The starting design is a 65-residue minibinder with no reliably predicted resting place on its target, a TY-Chap N-terminal domain-containing protein from Chloroflexota. All structures and effects on binding described here are computed, not measured in a laboratory.

Target sequence: MKASTPETRIQMFREQLRALMEAPPGSAVVFEIPGRPLAYVQLERTPEGLRGEVCSGDWGPRRRARPLPRAAQERLRGMGWILPPRLREQNPFKPFSPGDPEAIAQEIERIFREIYQCPPDYTVRTEGVLHAKP

Starting binder: MRIRKVFLDQVKENYLLIVEIDGEEYVFDGDPKEIAKIIRELEEEIGSPHPPLEKYLEWLEEEIQ

Predicted complex (target, then binder):
């Protein structure tokens, strides 16, 4: 089993984002925490660069929802993320124009550690870059 | 084609699904089976992931059982 450290996670994020930058607009990559389906970060390839989304956790029926605490929402806003008026229907988002894979990879690590409060040895799952339909 | 907003609400046995695609709002109404079918069709047409829709599909399929 491969050790999960900030360095190995950031390297994986960076590699995926580099691949995403070469993909057509509409392509995306999703990083998610195994066992926490409402803890994920998505990056989408746009014509201008990349667009990030952080799951608000406020989706679906109340028994399934795991909304970000108010403090986490304010911290995310302090990181420059835009929080829409209704988190139940739209995730917080941030455009990156042009996208910088290194800087964004470090930001994704901060989100999992600080917004989702993952432990230092957390692991992340991804299916890689999903290309836009031709 | 990008989905920017997704809203799903349940009233008794039926669901109201509202999605915003490329600035246009679409409204669907149906039972869990019908809404699950619509979500699958949306994801196939768009061709890229939309995790809130995938979570809704998972939850709706649990109810269909």
């Amino acid at each position: 089993m491969k050790a999960s450290t900030p360095e190995t996670r950031i390297q994986m994020f960076r590699e995926q984002l580099r691949a995403l930058m070469e993909a057509p607009p509409g392509s995306a990559v999703v990083f998610e925490i195994p066992g926490r389906p409402l803890a994920y970060v998505q990056l989408e390839r746009t014509p201008e660069g990349l667009r990030g989304e952080v799951c608000s956790g406020d989706w679906g029926p109340r028994r399934r929802a795991r909304p970000l605490p108010r403090a986490a929402q304010e911290r995310l806003r302090g990181m420059g993320w835009i929080l829409p008026p209704r988190l139940r229907e739209q995730n917080p988002f941030k455009p990156f124009s042009p996208g910088d894979p290194e800087a964004i990879a470090q930001e994704i690590e901060r989100i999992f550690r600080e917004i989702y409060q993952c432990p230092p040895d957390y692991t992340v799952r991804t299916e890689g870059v999903l290309h836009a339909k031709p | 084609m990008r989905i920017r907003k997704v809203f799903l609400d349940q009233v008794k046995e039926n669901y109201l699904l509202i999605v915003e695609i490329d600035g246009e709002e679409y409204v669907f109404d149906g039972d869990p089976k019908e809404i699950a079918k619509i979500i699958r069709e949306l994801e196939e047409e768009i061709g890229s992931p939309h995790p809130p829709l995938e979570k809704y599909l998972e939850w709706l399929e649990e109810e269909i059982q």

Each candidate mutates the template, the best binder so far, and is compared with it.

## Candidate 1

How does K55->R with E62->P fare? It is predicted to fare worse. Proline may disrupt helix 2, where both mutations sit, but neither design docks reliably enough to show a cause.

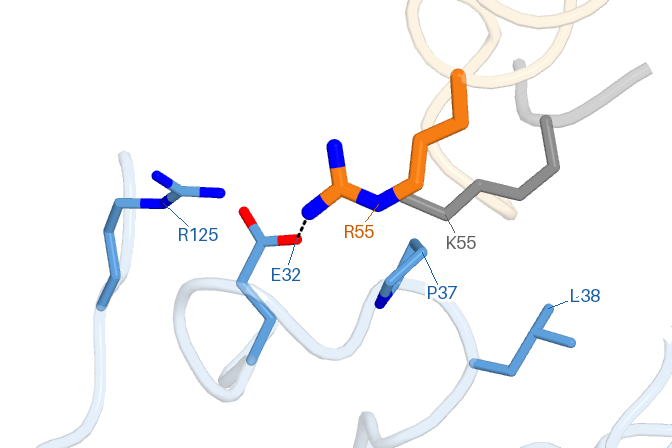
K55->R near target E32, P37 and L38, with the old side chain gray, the new one orange and target residues blue. Dashes in these pictures mark polar contacts in a single prediction; the text follows the consensus of the predictions, so the two can differ.

## Candidate 2

What is the binding outcome of K5->R with K55->M? Predicted binding is about unchanged. Strand 1 keeps its positive charge, helix 2 loses one, and the binder's placement remains uncertain.

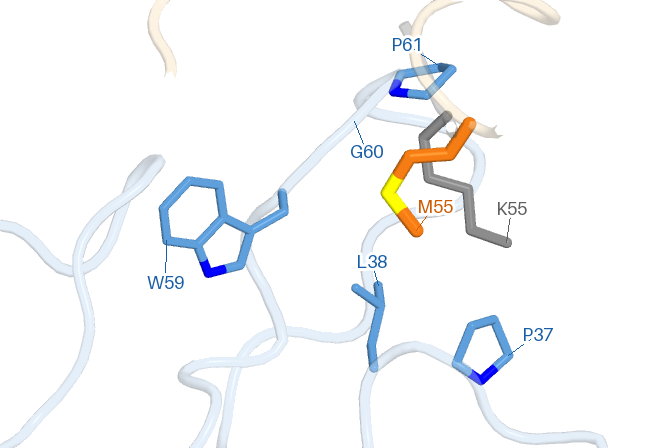
K55->M near target P37, L38 and W59, with the old binder laid onto the new pose.

## Candidate 3

Is binding up, down or flat after R4->H and F7->A? Down, the prediction says. Strand 1 loses a charge and a large hydrophobic ring, but there are no trustworthy contacts to interpret.

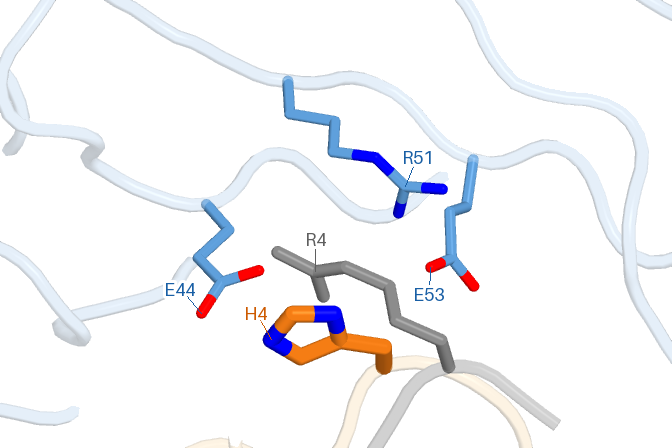
R4->H near target E44, R51 and E53.

## Candidate 4

How does K5->H compare with the template? It fares worse in the model. A shorter, mostly neutral side chain enters strand 1; with docking still unsettled, the cause is unclear.

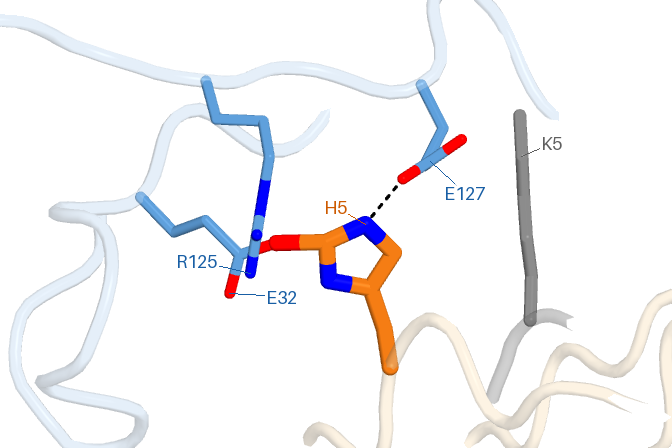
K5->H near target E32, R125 and E127, with the old binder laid onto the new pose.

## Candidate 5

What do P51->M and P52->M do to binding? They greatly improve predicted binding, and this becomes the template. The binder now has a defined pose, with M51 against target V30 and Y40, and M52 against target W59 and E89.

Methionine offers flexible nonpolar surface, and removing the prolines may also reshape the start of helix 2. Neither mutation can take the credit alone.

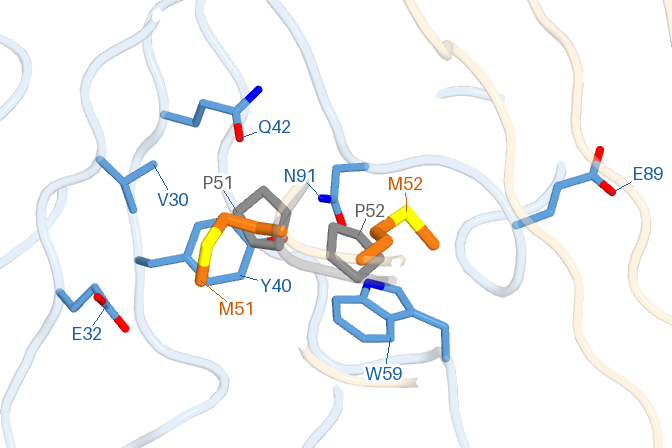
P51->M and P52->M near target V30, Y40, W59 and E89.

## Candidate 6

Does binding rise, fall or hold with R2->H and R4->K? It is predicted to fall. Both arginines, in a loop and strand 1 respectively, form salt bridges with target E44. H2 holds no lasting contact, K4 only grazes target E89 and Q90, and binder K5 leaves target Q90. Losing the pairing with E44 is a plausible cause.

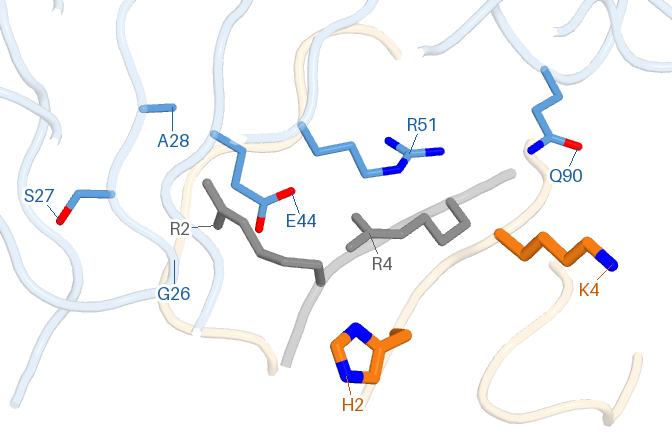
R2->H and R4->K near target E44, R51 and Q90.

## Candidate 7

How does P49->M with M51->I fare? Worse, by prediction. Loop residue 49 loses its contact with target L130, while I51 still meets target V30 and Y40. Binder M52 also leaves target E89. These losses seem to outweigh new contacts from binder F7 and D9 to target R88.

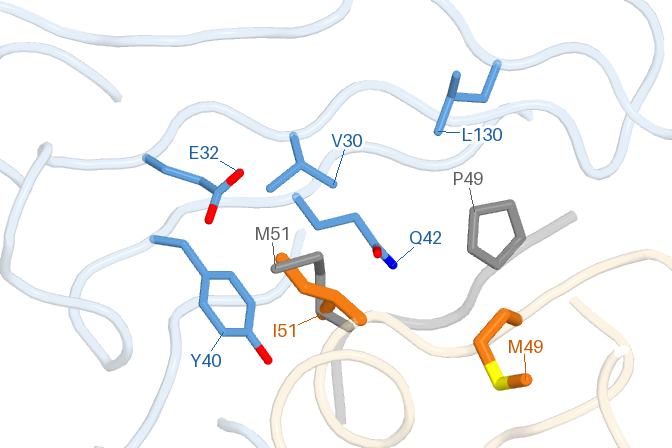
P49->M and M51->I near target V30, Y40 and L130.

## Candidate 8

What is the outcome of M52->Q? Modelled binding is impaired. Glutamine still lies against target W59 but no longer against E89. It is similar in length to methionine but polar, which suggests that nonpolar surface matters here.

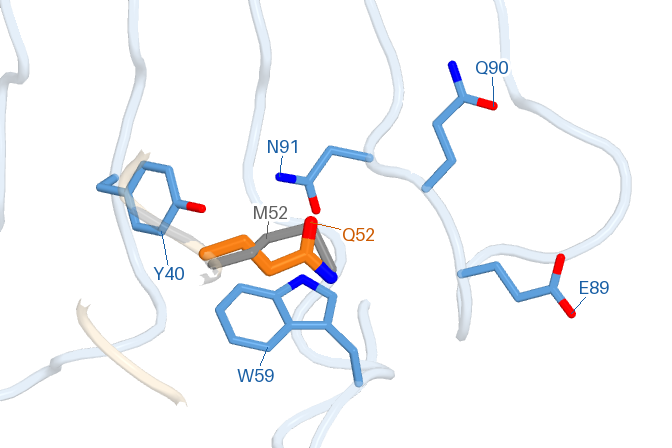
M52->Q near target W59 and E89.

## Candidate 9

Is binding up, down or flat after M52->L and W59->Y? Down, as computed. Branched L52 gives up target W59 and E89 and only brushes Y40. The binder's own W59, in helix 2, spans target L38, W59, G60, P61 and R64, whereas the smaller tyrosine keeps just P61.

Either loss could matter, despite binder F7 meeting target R88 and binder M51 gaining a backbone hydrogen bond to target Q42.

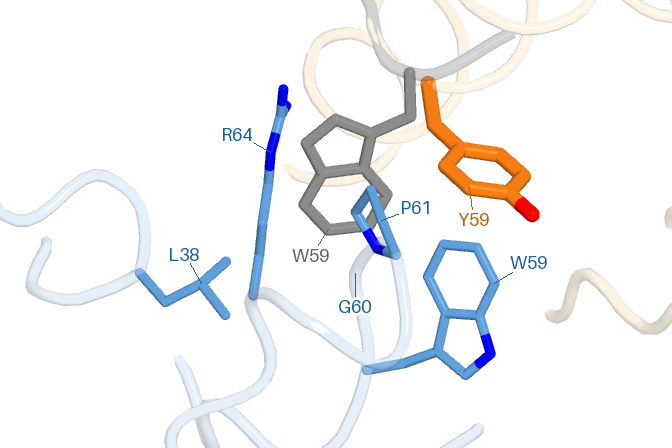
Binder W59->Y near target L38, W59, P61 and R64.

## Candidate 10

How does R4->E fare against the template? It is predicted to fare better and is carried forward. R4 pairs with target E44 but also presses against the positively charged target R51. E4 instead makes a backbone hydrogen bond to target Q90.

Relief of repulsion may explain the gain, although binder R2 now sits near target R51 and binder K55 loses a contact with target P37.

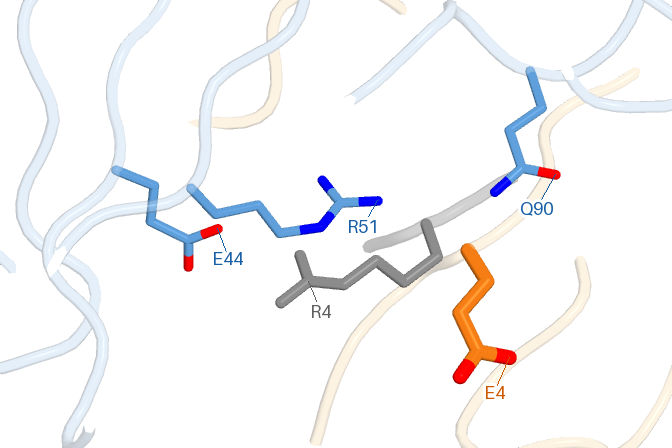
R4->E near target E44, R51 and Q90.

## Candidate 11

What happens to binding with R2->Y and E62->Y? It weakens in the model. Position 2 trades its salt bridge with target E44 for a hydrogen bond to target R51, and position 62 loses its salt bridge with target R64. Neutral tyrosines apparently cannot replace these charge pairs, even with the repulsion from R51 gone.

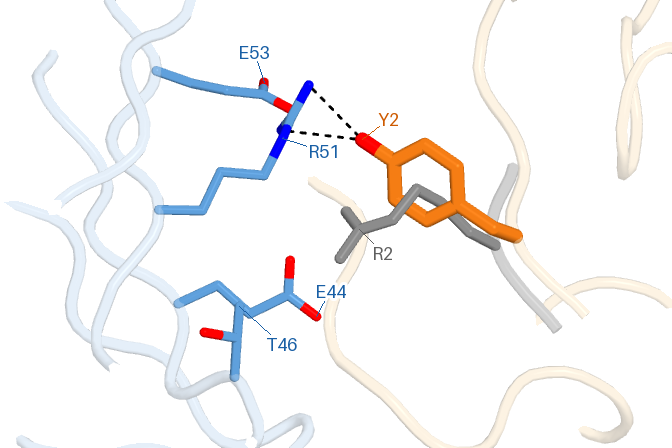
R2->Y near target E44 and R51.

## Candidate 12

Does binding rise, fall or hold with E43->L and Y56->W? Predicted binding rises, and both mutations join the template. In helix 2, Y56 touches target W59 and G60 and hydrogen-bonds to the G60 backbone. W56 gives up that bond, but its broader ring also covers target P61.

The wider contact is a likely contributor. Position 43, in helix 1, has no lasting target contact in either form, though leucine could help indirectly.

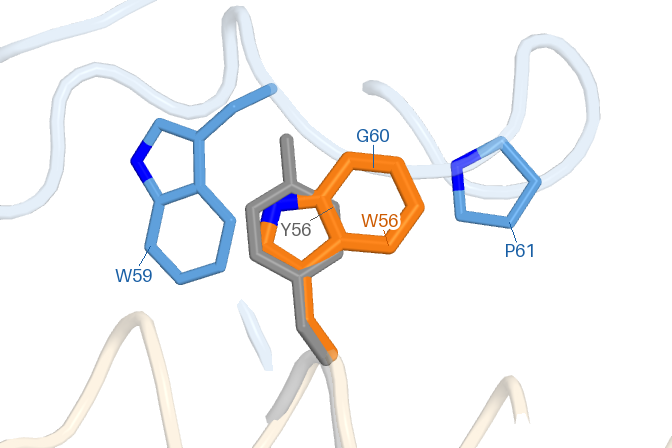
Y56->W near target W59, G60 and P61.

## Candidate 13

How does V6->N fare? Far worse, the model predicts. The backbone hydrogen bond joining V6 in strand 1 to the backbone of target E89 disappears. Binder R2 shifts from target E44 to E89, near the like-charged R86, and binder K5 stops resting against E89. Valine favors strand geometry more than asparagine does, so the mutation may unsettle this whole edge.

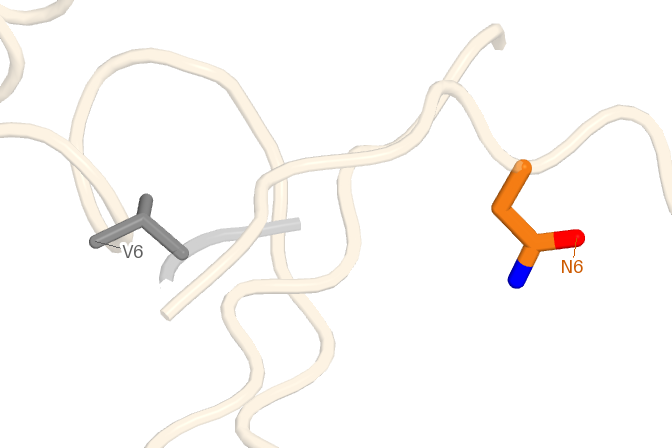
V6->N, with the old binder laid onto the new pose and no target residue near enough to draw.

## Candidate 14

What is the binding outcome of G47->Y? Predicted binding is severely impaired. Loop residue G47 bonds backbone to backbone with target K133, whereas tyrosine merely leans on that residue. Binder K5 also loses its salt bridge with target E89. The loop may need a bend that glycine adopts most easily.

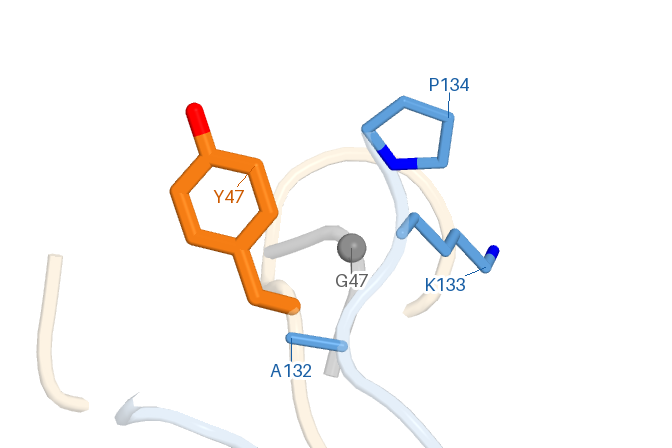
G47->Y near target A132, K133 and P134.

## Candidate 15

Is binding up, down or flat after M51->P and K55->R? Down, in the prediction. P51 keeps target V30 and Y40 and adds Q42. R55 preserves lysine's salt bridge with target E32 and hydrogen bond to the P37 backbone, but rests on target P37 and W59 instead of Y40 and W59.

Nearby, binder G47 loses its bond to target K133, and binder S48 stops pressing on target G26. Proline may be displacing that loop, though its effect is not isolated.

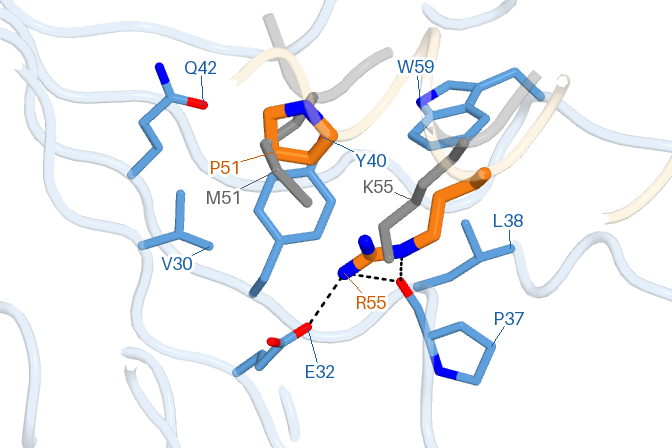
M51->P and K55->R near target V30, E32, P37 and Y40.

## Candidate 16

How does D9->E compare with the template? The two are predicted to fare about equally, and D9 stays. Neither acid engages the target steadily from this strand 1 position, so the extra length seems to matter little.

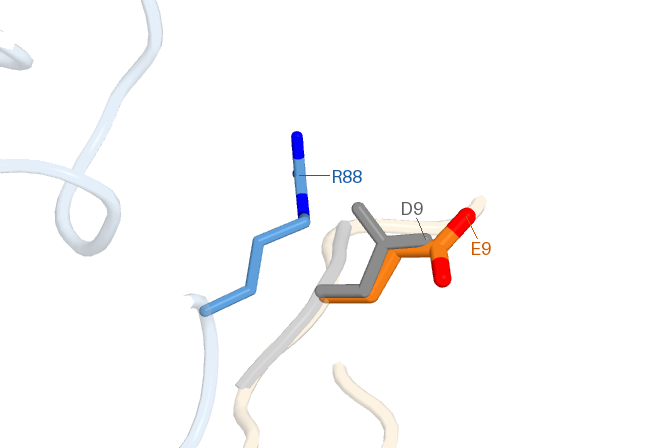
D9->E near target R88.

## Candidate 17

What does M52->K do to binding? It sharply impairs computed binding. Lysine keeps target W59 but exchanges methionine's snug contact with E89 for hydrogen bonds to the backbones of target R88 and E89. Binder K5 loses its hold on E89, salt bridge included, while binder F7 moves against it. The new bonds probably cannot repay the cost of placing a charge here.

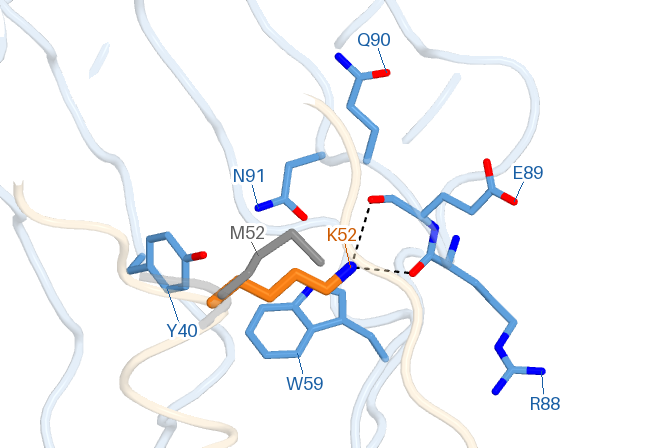
M52->K near target W59, R88 and E89.

## Candidate 18

Does binding rise, fall or hold with M51->A and W59->Y? It is predicted to fall steeply. A51 keeps target Y40 and gains a backbone hydrogen bond to Q42, but no longer reaches V30. Binder Y59 keeps target G60, P61 and R64 but loses L38 and W59. Both side chains shrink, and the lost nonpolar contact is a likely cause.

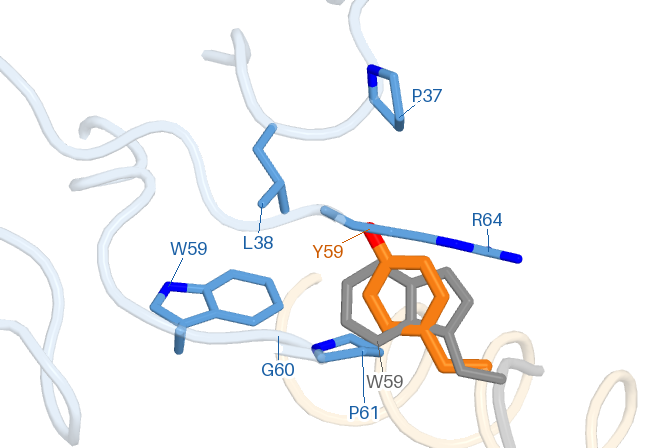
Binder W59->Y near target L38, W59, G60 and P61.

## Candidate 19

How does M52->Q with W59->Y fare? Far worse, as modelled. Q52 stays on target W59 but hydrogen-bonds to the E89 backbone instead of nestling against that residue. Y59 retains only target P61 and R64, and binder K5 loses its salt bridge with target E89. M52->Q alone costs less on an earlier template, which suggests that tyrosine adds to the harm.

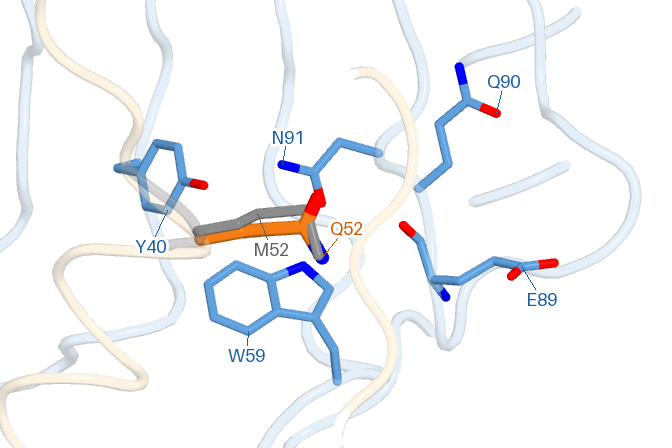
M52->Q near target Y40, W59 and E89.

## What this target wants

The best design is candidate 12, carrying R4->E, E43->L, P51->M, P52->M and Y56->W. It is predicted to bind far better than the start, with a confidently modelled interface.

Final binder: MRIEKVFLDQVKENYLLIVEIDGEEYVFDGDPKEIAKIIRELLEEIGSPHMMLEKWLEWLEEEIQ

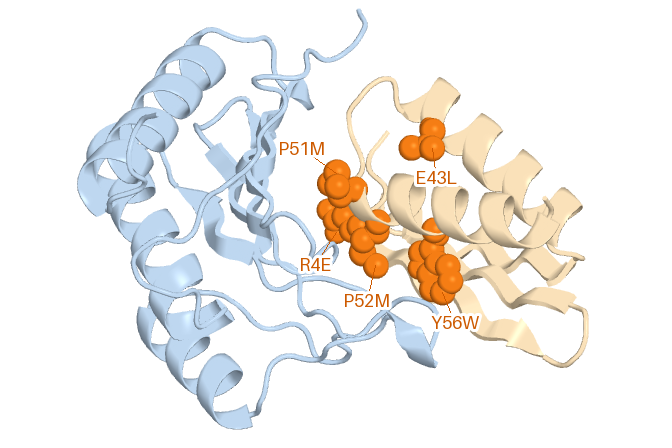
The final complex, with the target pale blue, the binder pale orange and side chains that differ from the start as orange spheres.

The predictions favor large nonpolar side chains along binder helix 2: methionine at 51 against target V30 and Y40, methionine at 52 against target W59 and E89, and tryptophans at 56 and 59 over target W59, G60 and P61. Of these positions, only 52 is tested alone.

Around that core they favor complementary charges, with binder R2, K5, K55 and E62 pairing with target E44, E89, E32 and R64 respectively. At binder position 4, glutamate is preferred to arginine. Valine at 6 and glycine at 47 support backbone bonds to target E89 and K133, while binder F7 meets target R88, S48 meets target G26, and P49 meets target A28 and L130.

The predictions argue against glutamine or lysine at 52, asparagine at 6 and tyrosine at 47. On the less direct evidence of paired mutations, they also disfavor smaller side chains at 51 and 59, prolines at 51 and 52, and removing the charges at 2 and 62.